# Antibody Fv variants against a phosphopantetheine attachment site

The target was a phosphopantetheine attachment site from Pseudomonadota.

Target sequence: MSLIDTLQRHISTFISTEADLPADEIDLHSPLGALGVGSLLGTRLIGNLEEHFAVRLRPTLLFEHPSIAELASAVAGIVAGDQQKESAHV

Starting Fv, numbered sequentially along each chain: VH: EVQLVQSGAEVKKPGSSVKVSCKASGYTFTKGFIHWVRQAPGQGLEWIGEITPANGRTNYNQKFKDRATLTVDKSTSTAYMELSSLRSEDTAVYYCAREEISEDGDQRKFIWGQGTLVTVSS VL: DIQMTQSPSSVSASVGDRVTITCKASQGILIFLAWYQQKPGKSPKLLIYAAHNLQSGVPSRFSDSGSGTDFTLTISSLQPEDFATYFCQQLSDLTSTFGGGTKVEIK

In silico complex, binder last:
């Protein structure tokens, strides 16, 4: 499973849990606002991703990449960059 | 109770380096982020950079990128800030601070250490 | 870098006065602003975080308003312990920056 697929699943699960939506009703390309992700829940999502993937994310990523698919792709690039840094320290 | 305890004051000569320690307790050290901020006498706060203890990733203020080095030792729950090529204008109180992300994820706030005075004089 | 312009640099006030301090960001920072109080020789004390969330133990006379680029800290009725320097801090990107500070002095 690709890092992008892992992120899509993680974000979908977060939204399913926090917005009380069935996971199979979550469209990866819908605007996050349409899925119930407003400013507060969006901030919580960013913090959840930072903790789970051990990366630093600008909170504004939600508005730059306003769907699960777009956000997952953006975060995947950041995580992959950090993994390259960790390997360089070995 | 979250606590950040910093090493004691230091007097340094121009051109030397200083390494300030910041020992964390009362929380899981690899959760959250550690920032370093300085304050010259009578001046405002100046952000130096941050480190993610879980993986050692850093972000620096561009002003300090060539001279500052942030590290952590996970086995002792201690963060370090090293500043090289010291000048008199580096005289300041140096703070470490933990960026806390609340359990519900909506709060980003700092818990500060007590500060370490570094004096650079000939 | 996001620059934080804080005004005024100082204010002379009496106990009981309403004091207003302004921070302006060079670009939008949404709600990611914090306000601090600092007394001489002490580390900064958090007052308000993520705009409008009062830190535990901070008196209700402290409040803020604004979002985007323009933010205001208000002390509704100044008390003797409120004479201090106040800073704003933006937390919207990976490089944190502070306002220049506002010294609140006894008149």
């Amino acid at each position: 499973m690709s890092l992008i697929d892992t992120l899509q699943r993680h974000i979908s699960t977060f939204i399913s849990t926090e917005a009380d939506l069935p996971a199979d009703e979550i469209d990866l390309h819908s605007p996050l606002g349409a899925l119930g992700v407003g400013s507060l829940l969006g901030t919580r999502l960013i913090g959840n991703l930072e903790e789970h993937f051990a990366v630093r994310l600008r909170p504004t990523l939600l508005f730059e990449h306003p769907s699960i698919a777009e956000l997952a792709s953006a975060v995947a690039g950041i995580v992959a960059g950090d993994q390259q840094k960790e390997s360089a320290h070995v | 109770e979250v606590q950040l305890v910093q090493s004691g004051a230091e007097v340094k000569k121009p051109g030397s380096s200083v390494k300030v320690s910041c020992k964390a307790s009362g929380y899981t050290f690899t959760k959250g982020f550690i920032h370093w901020v300085r304050q010259a006498p009578g001046q405002g706060l100046e952000w130096i950079g941050e480190i993610t203890p879980a993986n050692g990733r850093t972000n620096y203020n561009q002003k300090f990128k060539d001279r500052a080095t942030l590290t952590v030792d996970k086995s002792t729950s201690t963060a370090y800030m090293e500043l090289s090529s010291l000048r008199s204008e580096d005289t300041a109180v140096y703070y470490c601070a933990r960026e806390e992300i609340s359990e519900d994820g909506d709060q980003r706030k700092f818990i500060w250490g007590q500060g370490t005075l570094v004096t650079v004089s000939s | 870098d996001i620059q934080m312009t804080q005004s005024p640099s100082s204010v002379s006030a009496s106990v009981g006065d309403r004091v207003t301090i302004t921070c302006k960001a060079s670009q939008g920072i949404l709600i990611f602003l914090a306000w601090y109080q600092q007394k001489p020789g002490k580390s900064p004390k958090l007052l308000i975080y993520a705009a409008h969330n009062l830190q535990s133990g901070v008196p209700s006379r402290f409040s803020d308003s604004g979002s985007g680029t323009d933010f205001t800290l208000t002390i509704s009725s100044l008390q003797p312990e409120d004479f201090a320097t106040y800073f704003c801090q933006q937390l919207s990107d990976l490089t944190s920056t502070f306002g220049g500070g506002t010294k609140v002095e006894i008149k």

All structures and changes in binding described here were predicted by computation, and none was measured.

## VL L94V

The mutation VL L94V decreased predicted affinity relative to the starting Fv, which remained the reference. In CDR-L3, VL Leu94 had rested against target Arg56 and Arg58, whereas the valine variant could not be placed reliably. A shorter, β-branched side chain may reach the aliphatic stems of these arginines less well.

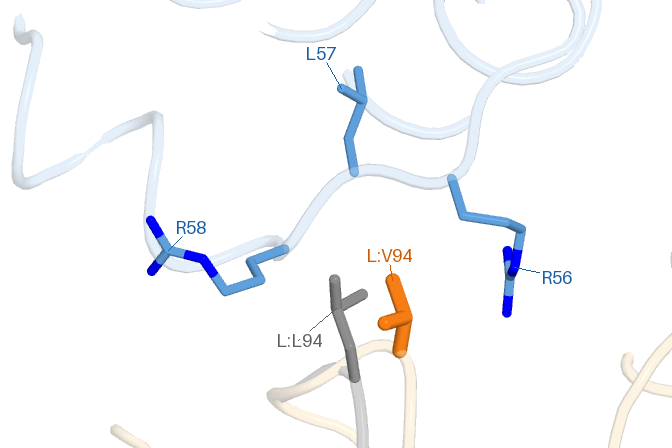
VL L94V is shown with target Arg56, Leu57 and Arg58, with the old side chain in gray, the new one in orange and target residues in blue. In every panel, a dashed line is a polar contact in that particular model; some don't hold up in repeat predictions, and the text doesn't count them.

## VH N55F and VL L94I

Together, VH N55F and VL L94I increased predicted affinity, and this variant became the reference. In CDR-H2, VH Asn55 had hydrogen-bonded to target Glu86 and the backbone of target Ala54. Phenylalanine exchanged those bonds for packing against target Ala54, Asp82, Gln83 and Glu86, while VL Ile94 kept the arginine contacts of leucine.

The pose also shifted, adding salt bridges from VH Lys74 to target Glu86 and from VH Asp104 to target Arg44 at the expense of some CDR-L1 packing. This comparison alone could not assign the gain to either mutation.

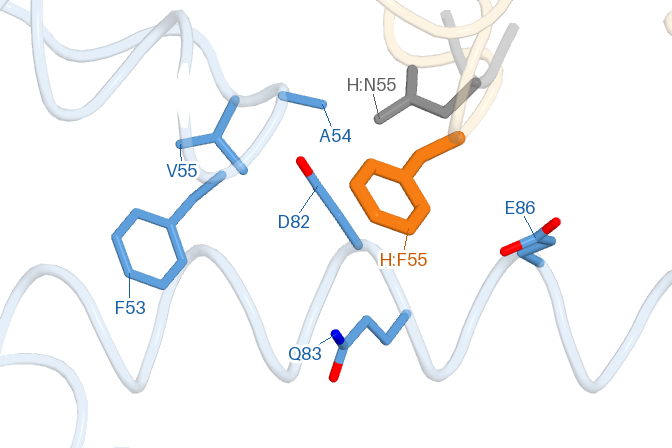
VH N55F is shown with target Phe53, Ala54, Val55, Asp82, Gln83 and Glu86.

## VL S92F

Predicted affinity rose with VL S92F, which was carried forward. VL Ser92 in CDR-L3 had only grazed target Pro59, whereas phenylalanine lay against target Thr60. VL Phe32 also regained contact with target Pro59, although VL Leu30 and Ile31 lost packing against target Ser39, Leu40 and Thr43. The ring probably covered surface that serine was too small to reach.

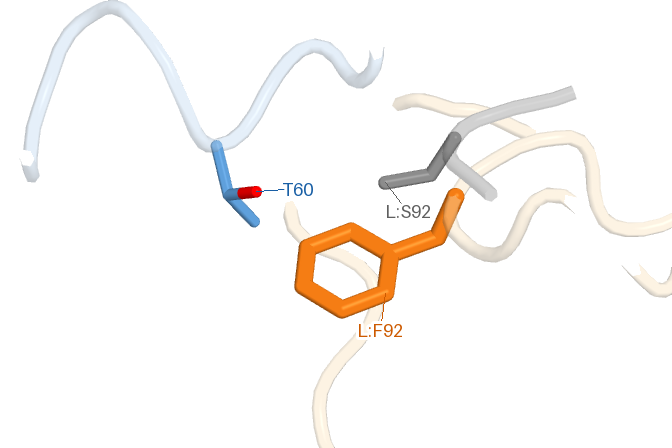
VL S92F is shown beside target Thr60, with the old binder laid onto the new pose.

## VH I101F and VH S102T

Combining VH I101F with VH S102T caused a large decrease in predicted affinity, and neither was kept. In CDR-H3, VH Ile101 had fitted against target Gly47, Glu50 and Glu51, while VH Ser102 had scarcely reached target Glu51. No dependable pose emerged for the variant. A ring may have been too bulky so close to the target helix, but the two effects were not separated.

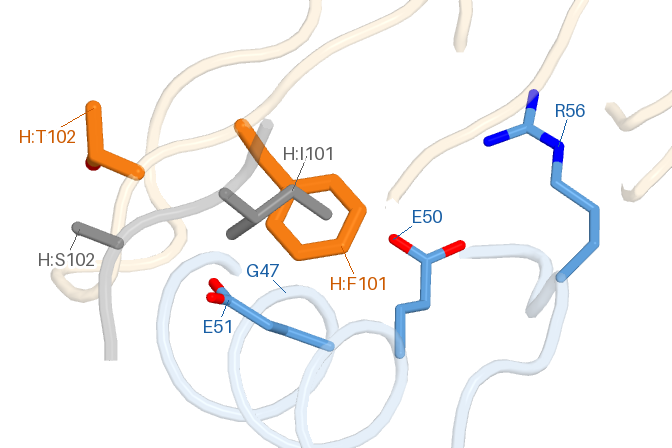
VH I101F and S102T are shown with target Gly47, Glu50, Glu51 and Arg56.

## VH R108N

With VH R108N, predicted affinity fell sharply, leaving the reference unchanged. VH Arg108 in CDR-H3 had formed a salt bridge with target Glu50, despite lying near the positive charge of target Arg56. The variant's binding mode was uncertain, but a short, neutral asparagine cannot form that bridge, which presumably outweighed the nearby repulsion.

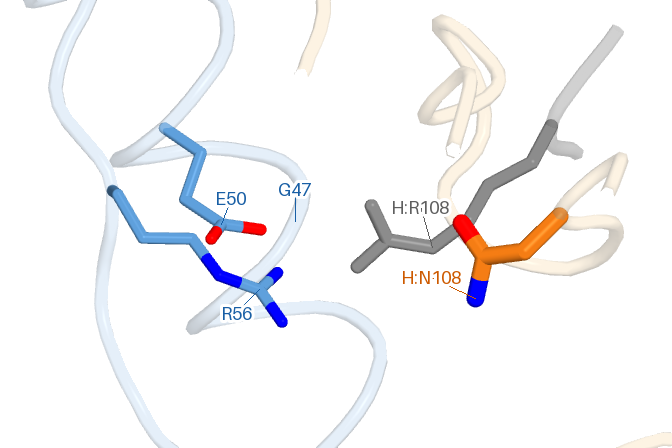
VH R108N is shown with target Gly47, Glu50 and Arg56.

## VH F33W

VH F33W greatly decreased predicted affinity and was set aside. VH Phe33 in CDR-H1 had nestled among target Glu50, Ala54, Val55 and Arg56. The tryptophan variant yielded no trustworthy complex, possibly because this site had little room for anything larger than a phenyl ring.

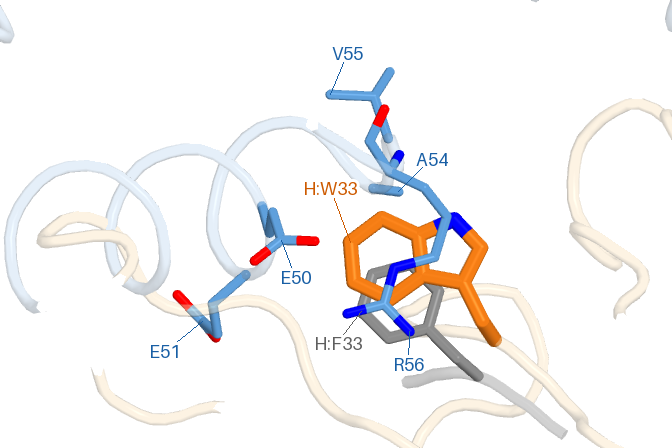
VH F33W, laid onto the earlier design's pose, is shown with target Glu50, Glu51, Ala54, Val55 and Arg56.

## VL F32Y

The VL F32Y variant showed increased predicted affinity and replaced the reference. This CDR-L1 tyrosine contacted target Thr43 and Pro59, just as phenylalanine had, while VH Phe33 lost its contact with target Ala54. The added hydroxyl made no identified hydrogen bond to the target, so the contacts did not explain the gain.

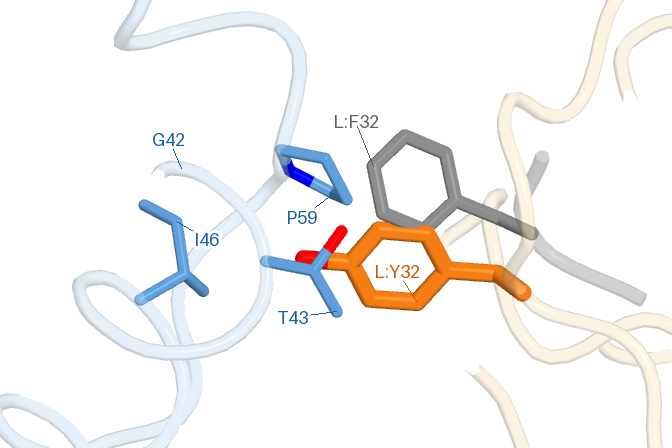
VL F32Y is shown with target Gly42, Thr43, Ile46 and Pro59.

## VH F33Y

Introducing VH F33Y lowered predicted affinity steeply, so phenylalanine stayed. Its ring had lain against target Glu50, Val55 and Arg56, and the tyrosine variant could not be positioned with confidence. Taken with the tryptophan result, this suggested a snug site that tolerated neither ring's extra bulk and polarity.

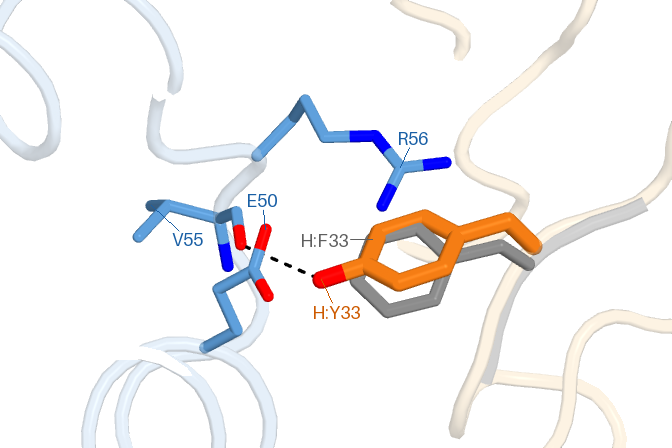
VH F33Y is shown with target Glu50, Val55 and Arg56.

## VH F55N

The reversion VH F55N decreased predicted affinity and was not adopted. VH Phe55 had covered target Ala54, Asp82 and Gln83, whereas asparagine engaged only Asp82, through packing and a hydrogen bond. A salt bridge between VH Asp106 and target Arg44 also disappeared. This single mutation isolated the preference for phenylalanine, suggesting that broad packing mattered more here than hydrogen bonding.

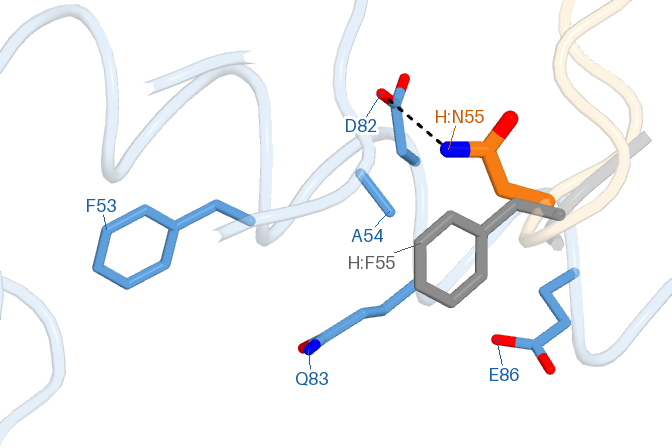
VH F55N is shown with target Phe53, Ala54, Asp82, Gln83 and Glu86.

## VH F55Y and VH I101G

When VH F55Y was paired with VH I101G, predicted affinity dropped far below that of the reference, which was retained. VH Tyr55 lay against target Ala54, Asp82 and Glu86 and made a backbone hydrogen bond with target His89. VH Gly101 merely brushed target Glu51, giving up isoleucine's packing along that helix, and VH Asp106 lost its salt bridge to target Arg44. Removing the isoleucine side chain and loosening CDR-H3 was a plausible cause, although tyrosine may have contributed.

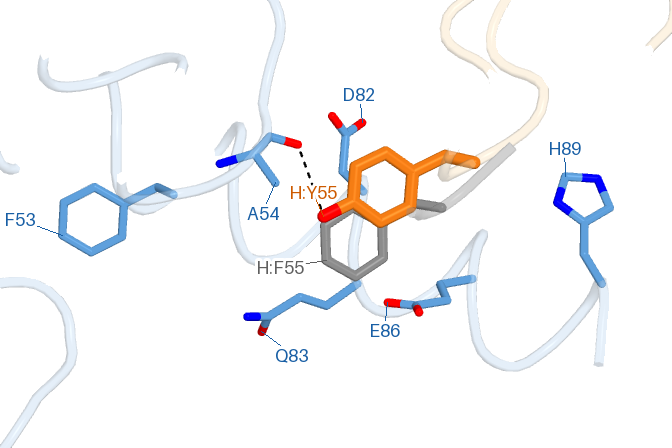
VH F55Y is shown with target Phe53, Ala54, Asp82, Gln83, Glu86 and His89.

## VH E50W

VH E50W brought a large decrease in predicted affinity and was discarded. VH Glu50 in CDR-H2 had both packed against target Arg56 and formed a salt bridge with it. Tryptophan preserved only the packing, and the pose moved, drawing VH Phe55 away from target Asp82 and Gln83. Aromatic bulk apparently could not replace a negative charge beside this arginine.

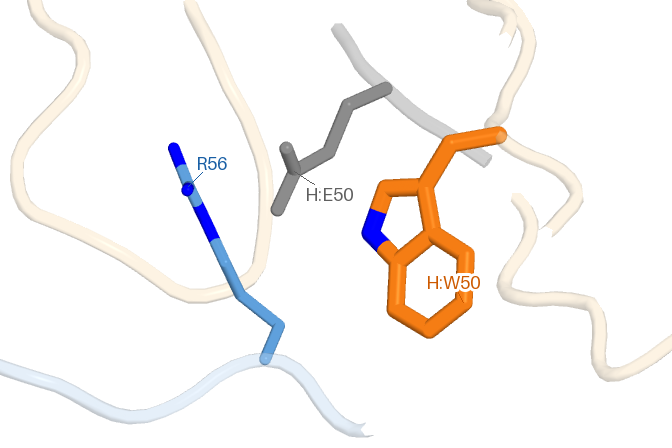
VH E50W is shown with target Arg56.

## VL I94L

Restoring leucine through VL I94L increased predicted affinity and established a new reference. VL Ile94 had contacted only target Arg58, whereas leucine spanned target Arg56, Leu57 and Arg58. CDR-H3 also adjusted, gaining backbone hydrogen bonds with target Glu51 and Arg44 while losing the VH Asp106 salt bridge. Leucine had now outranked both valine and isoleucine, suggesting that branching farther from the backbone suited this target loop.

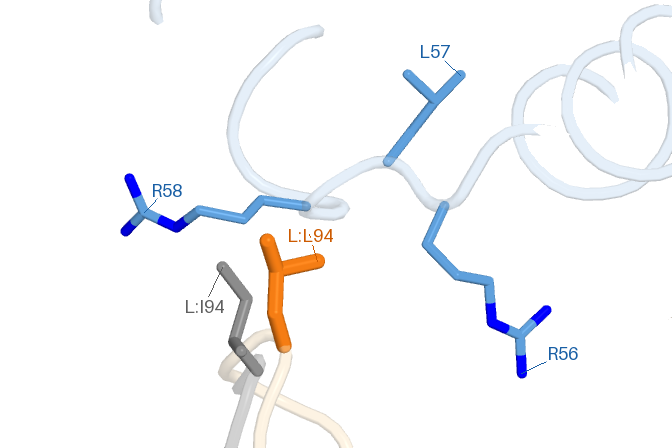
VL I94L is shown with target Arg56, Leu57 and Arg58.

## VH A54Y and VH F55N

The variant carrying VH A54Y and VH F55N had much lower predicted affinity, so the reference stood. In CDR-H2, VH Tyr54 packed against target Ala54, which the original alanine had hardly reached. VH Asn55, however, reduced the broad phenylalanine contact to target Asp82 alone. The pose shifted, and the CDR-H3 backbone hydrogen bonds with target Glu51 and Arg44 were lost. Asparagine had already been unfavorable by itself, but the share due to tyrosine was unresolved.

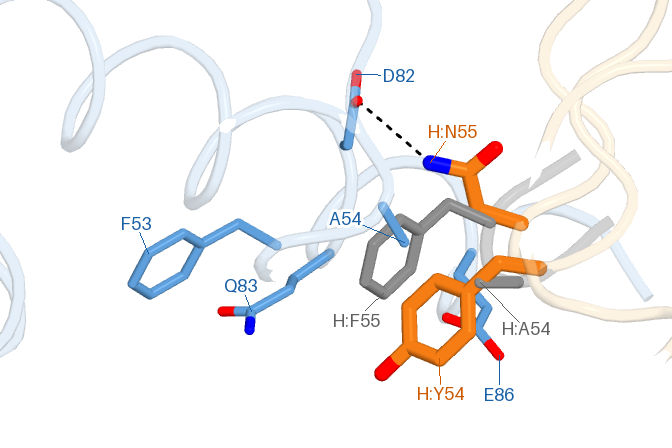
VH A54Y and F55N are shown with target Phe53, Ala54, Asp82, Gln83 and Glu86.

## VH T52I

After VH T52I, predicted affinity decreased greatly, and threonine was kept. VH Thr52 in CDR-H2 had touched target Ala54, and isoleucine extended that contact to target Val55 and Arg56. Other contacts appeared as well, but the CDR-H3 backbone hydrogen bonds with target Glu51 and Arg44 disappeared. The larger, nonpolar residue may have altered how the Fv sat, though the contacts did not clearly account for so large a loss.

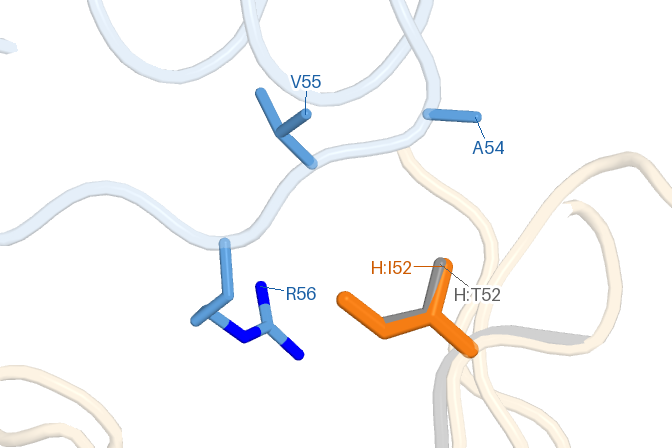
VH T52I is shown with target Ala54, Val55 and Arg56.

## VH G105Q

VH G105Q sharply reduced predicted affinity and was not carried forward. VH Gly105 in CDR-H3 had made only marginal contact with target Arg44 and Asn48, and the variant's placement was unreliable. Glycine may have allowed a loop conformation or a close approach that glutamine could not.

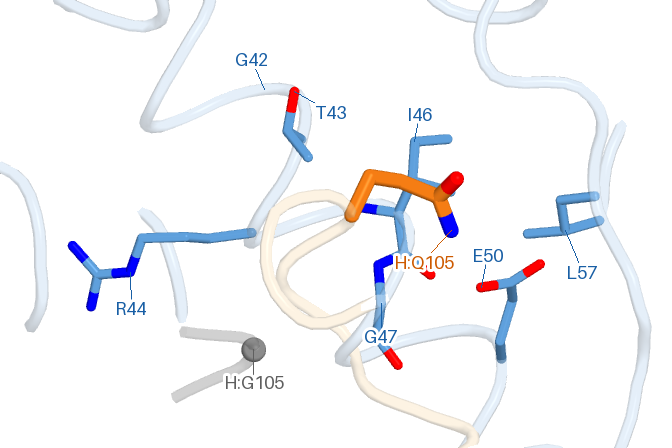
VH G105Q, laid onto the earlier design's pose, is shown with target Gly42, Thr43, Arg44, Ile46, Gly47, Glu50 and Leu57.

## VH N55F with VL F32Y and VL S92F

The best design overall was the reference established by VL I94L. It differed from the starting Fv by VH N55F, VL F32Y and VL S92F, and combined far higher predicted affinity with a confidently modelled interface.

Final sequence: VH: EVQLVQSGAEVKKPGSSVKVSCKASGYTFTKGFIHWVRQAPGQGLEWIGEITPAFGRTNYNQKFKDRATLTVDKSTSTAYMELSSLRSEDTAVYYCAREEISEDGDQRKFIWGQGTLVTVSS VL: DIQMTQSPSSVSASVGDRVTITCKASQGILIYLAWYQQKPGKSPKLLIYAAHNLQSGVPSRFSDSGSGTDFTLTISSLQPEDFATYFCQQLFDLTSTFGGGTKVEIK

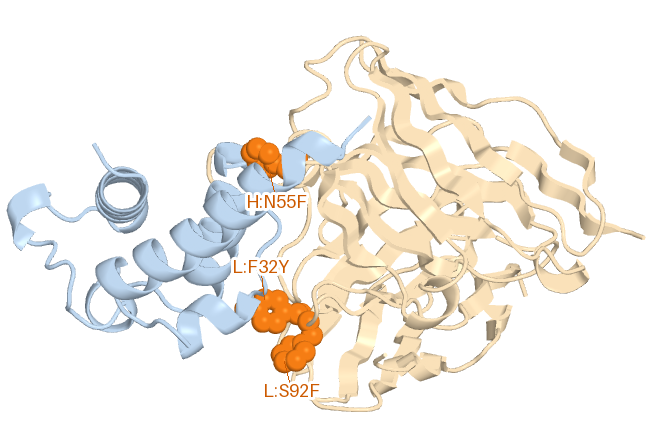
The whole final complex is shown with the target in pale blue, the binder in pale orange and the side chains that differ from the start as orange spheres.

The predictions favored a binder that surrounded the target loop from Ala54 to Arg58 with matched charges and closely fitted side chains. Acidic VH Glu50 and Glu99 paired with target Arg56, while basic VH Arg108 paired with target Glu50. Around them, the preferred residues were phenylalanine at VH 33, the small threonine at VH 52 and leucine at VL 94. Along the adjacent target helix, the favored CDR-H3 retained aliphatic VH Ile101 and flexible VH Gly105, with VH Asp104 bridging to target Arg44.

Aromatic residues were favored on either side of this center: VH Phe55 against target Ala54, Asp82, Gln83 and Glu86, VL Phe92 against target Thr60, and VL Tyr32 against target Pro59. The predictions argued against removing the charges at VH 50 or 108, enlarging VH 33, 52 or 105, and placing β-branched residues at VL 94. Replacing VH Ile101 also looked unfavorable, although it was tested only alongside other mutations.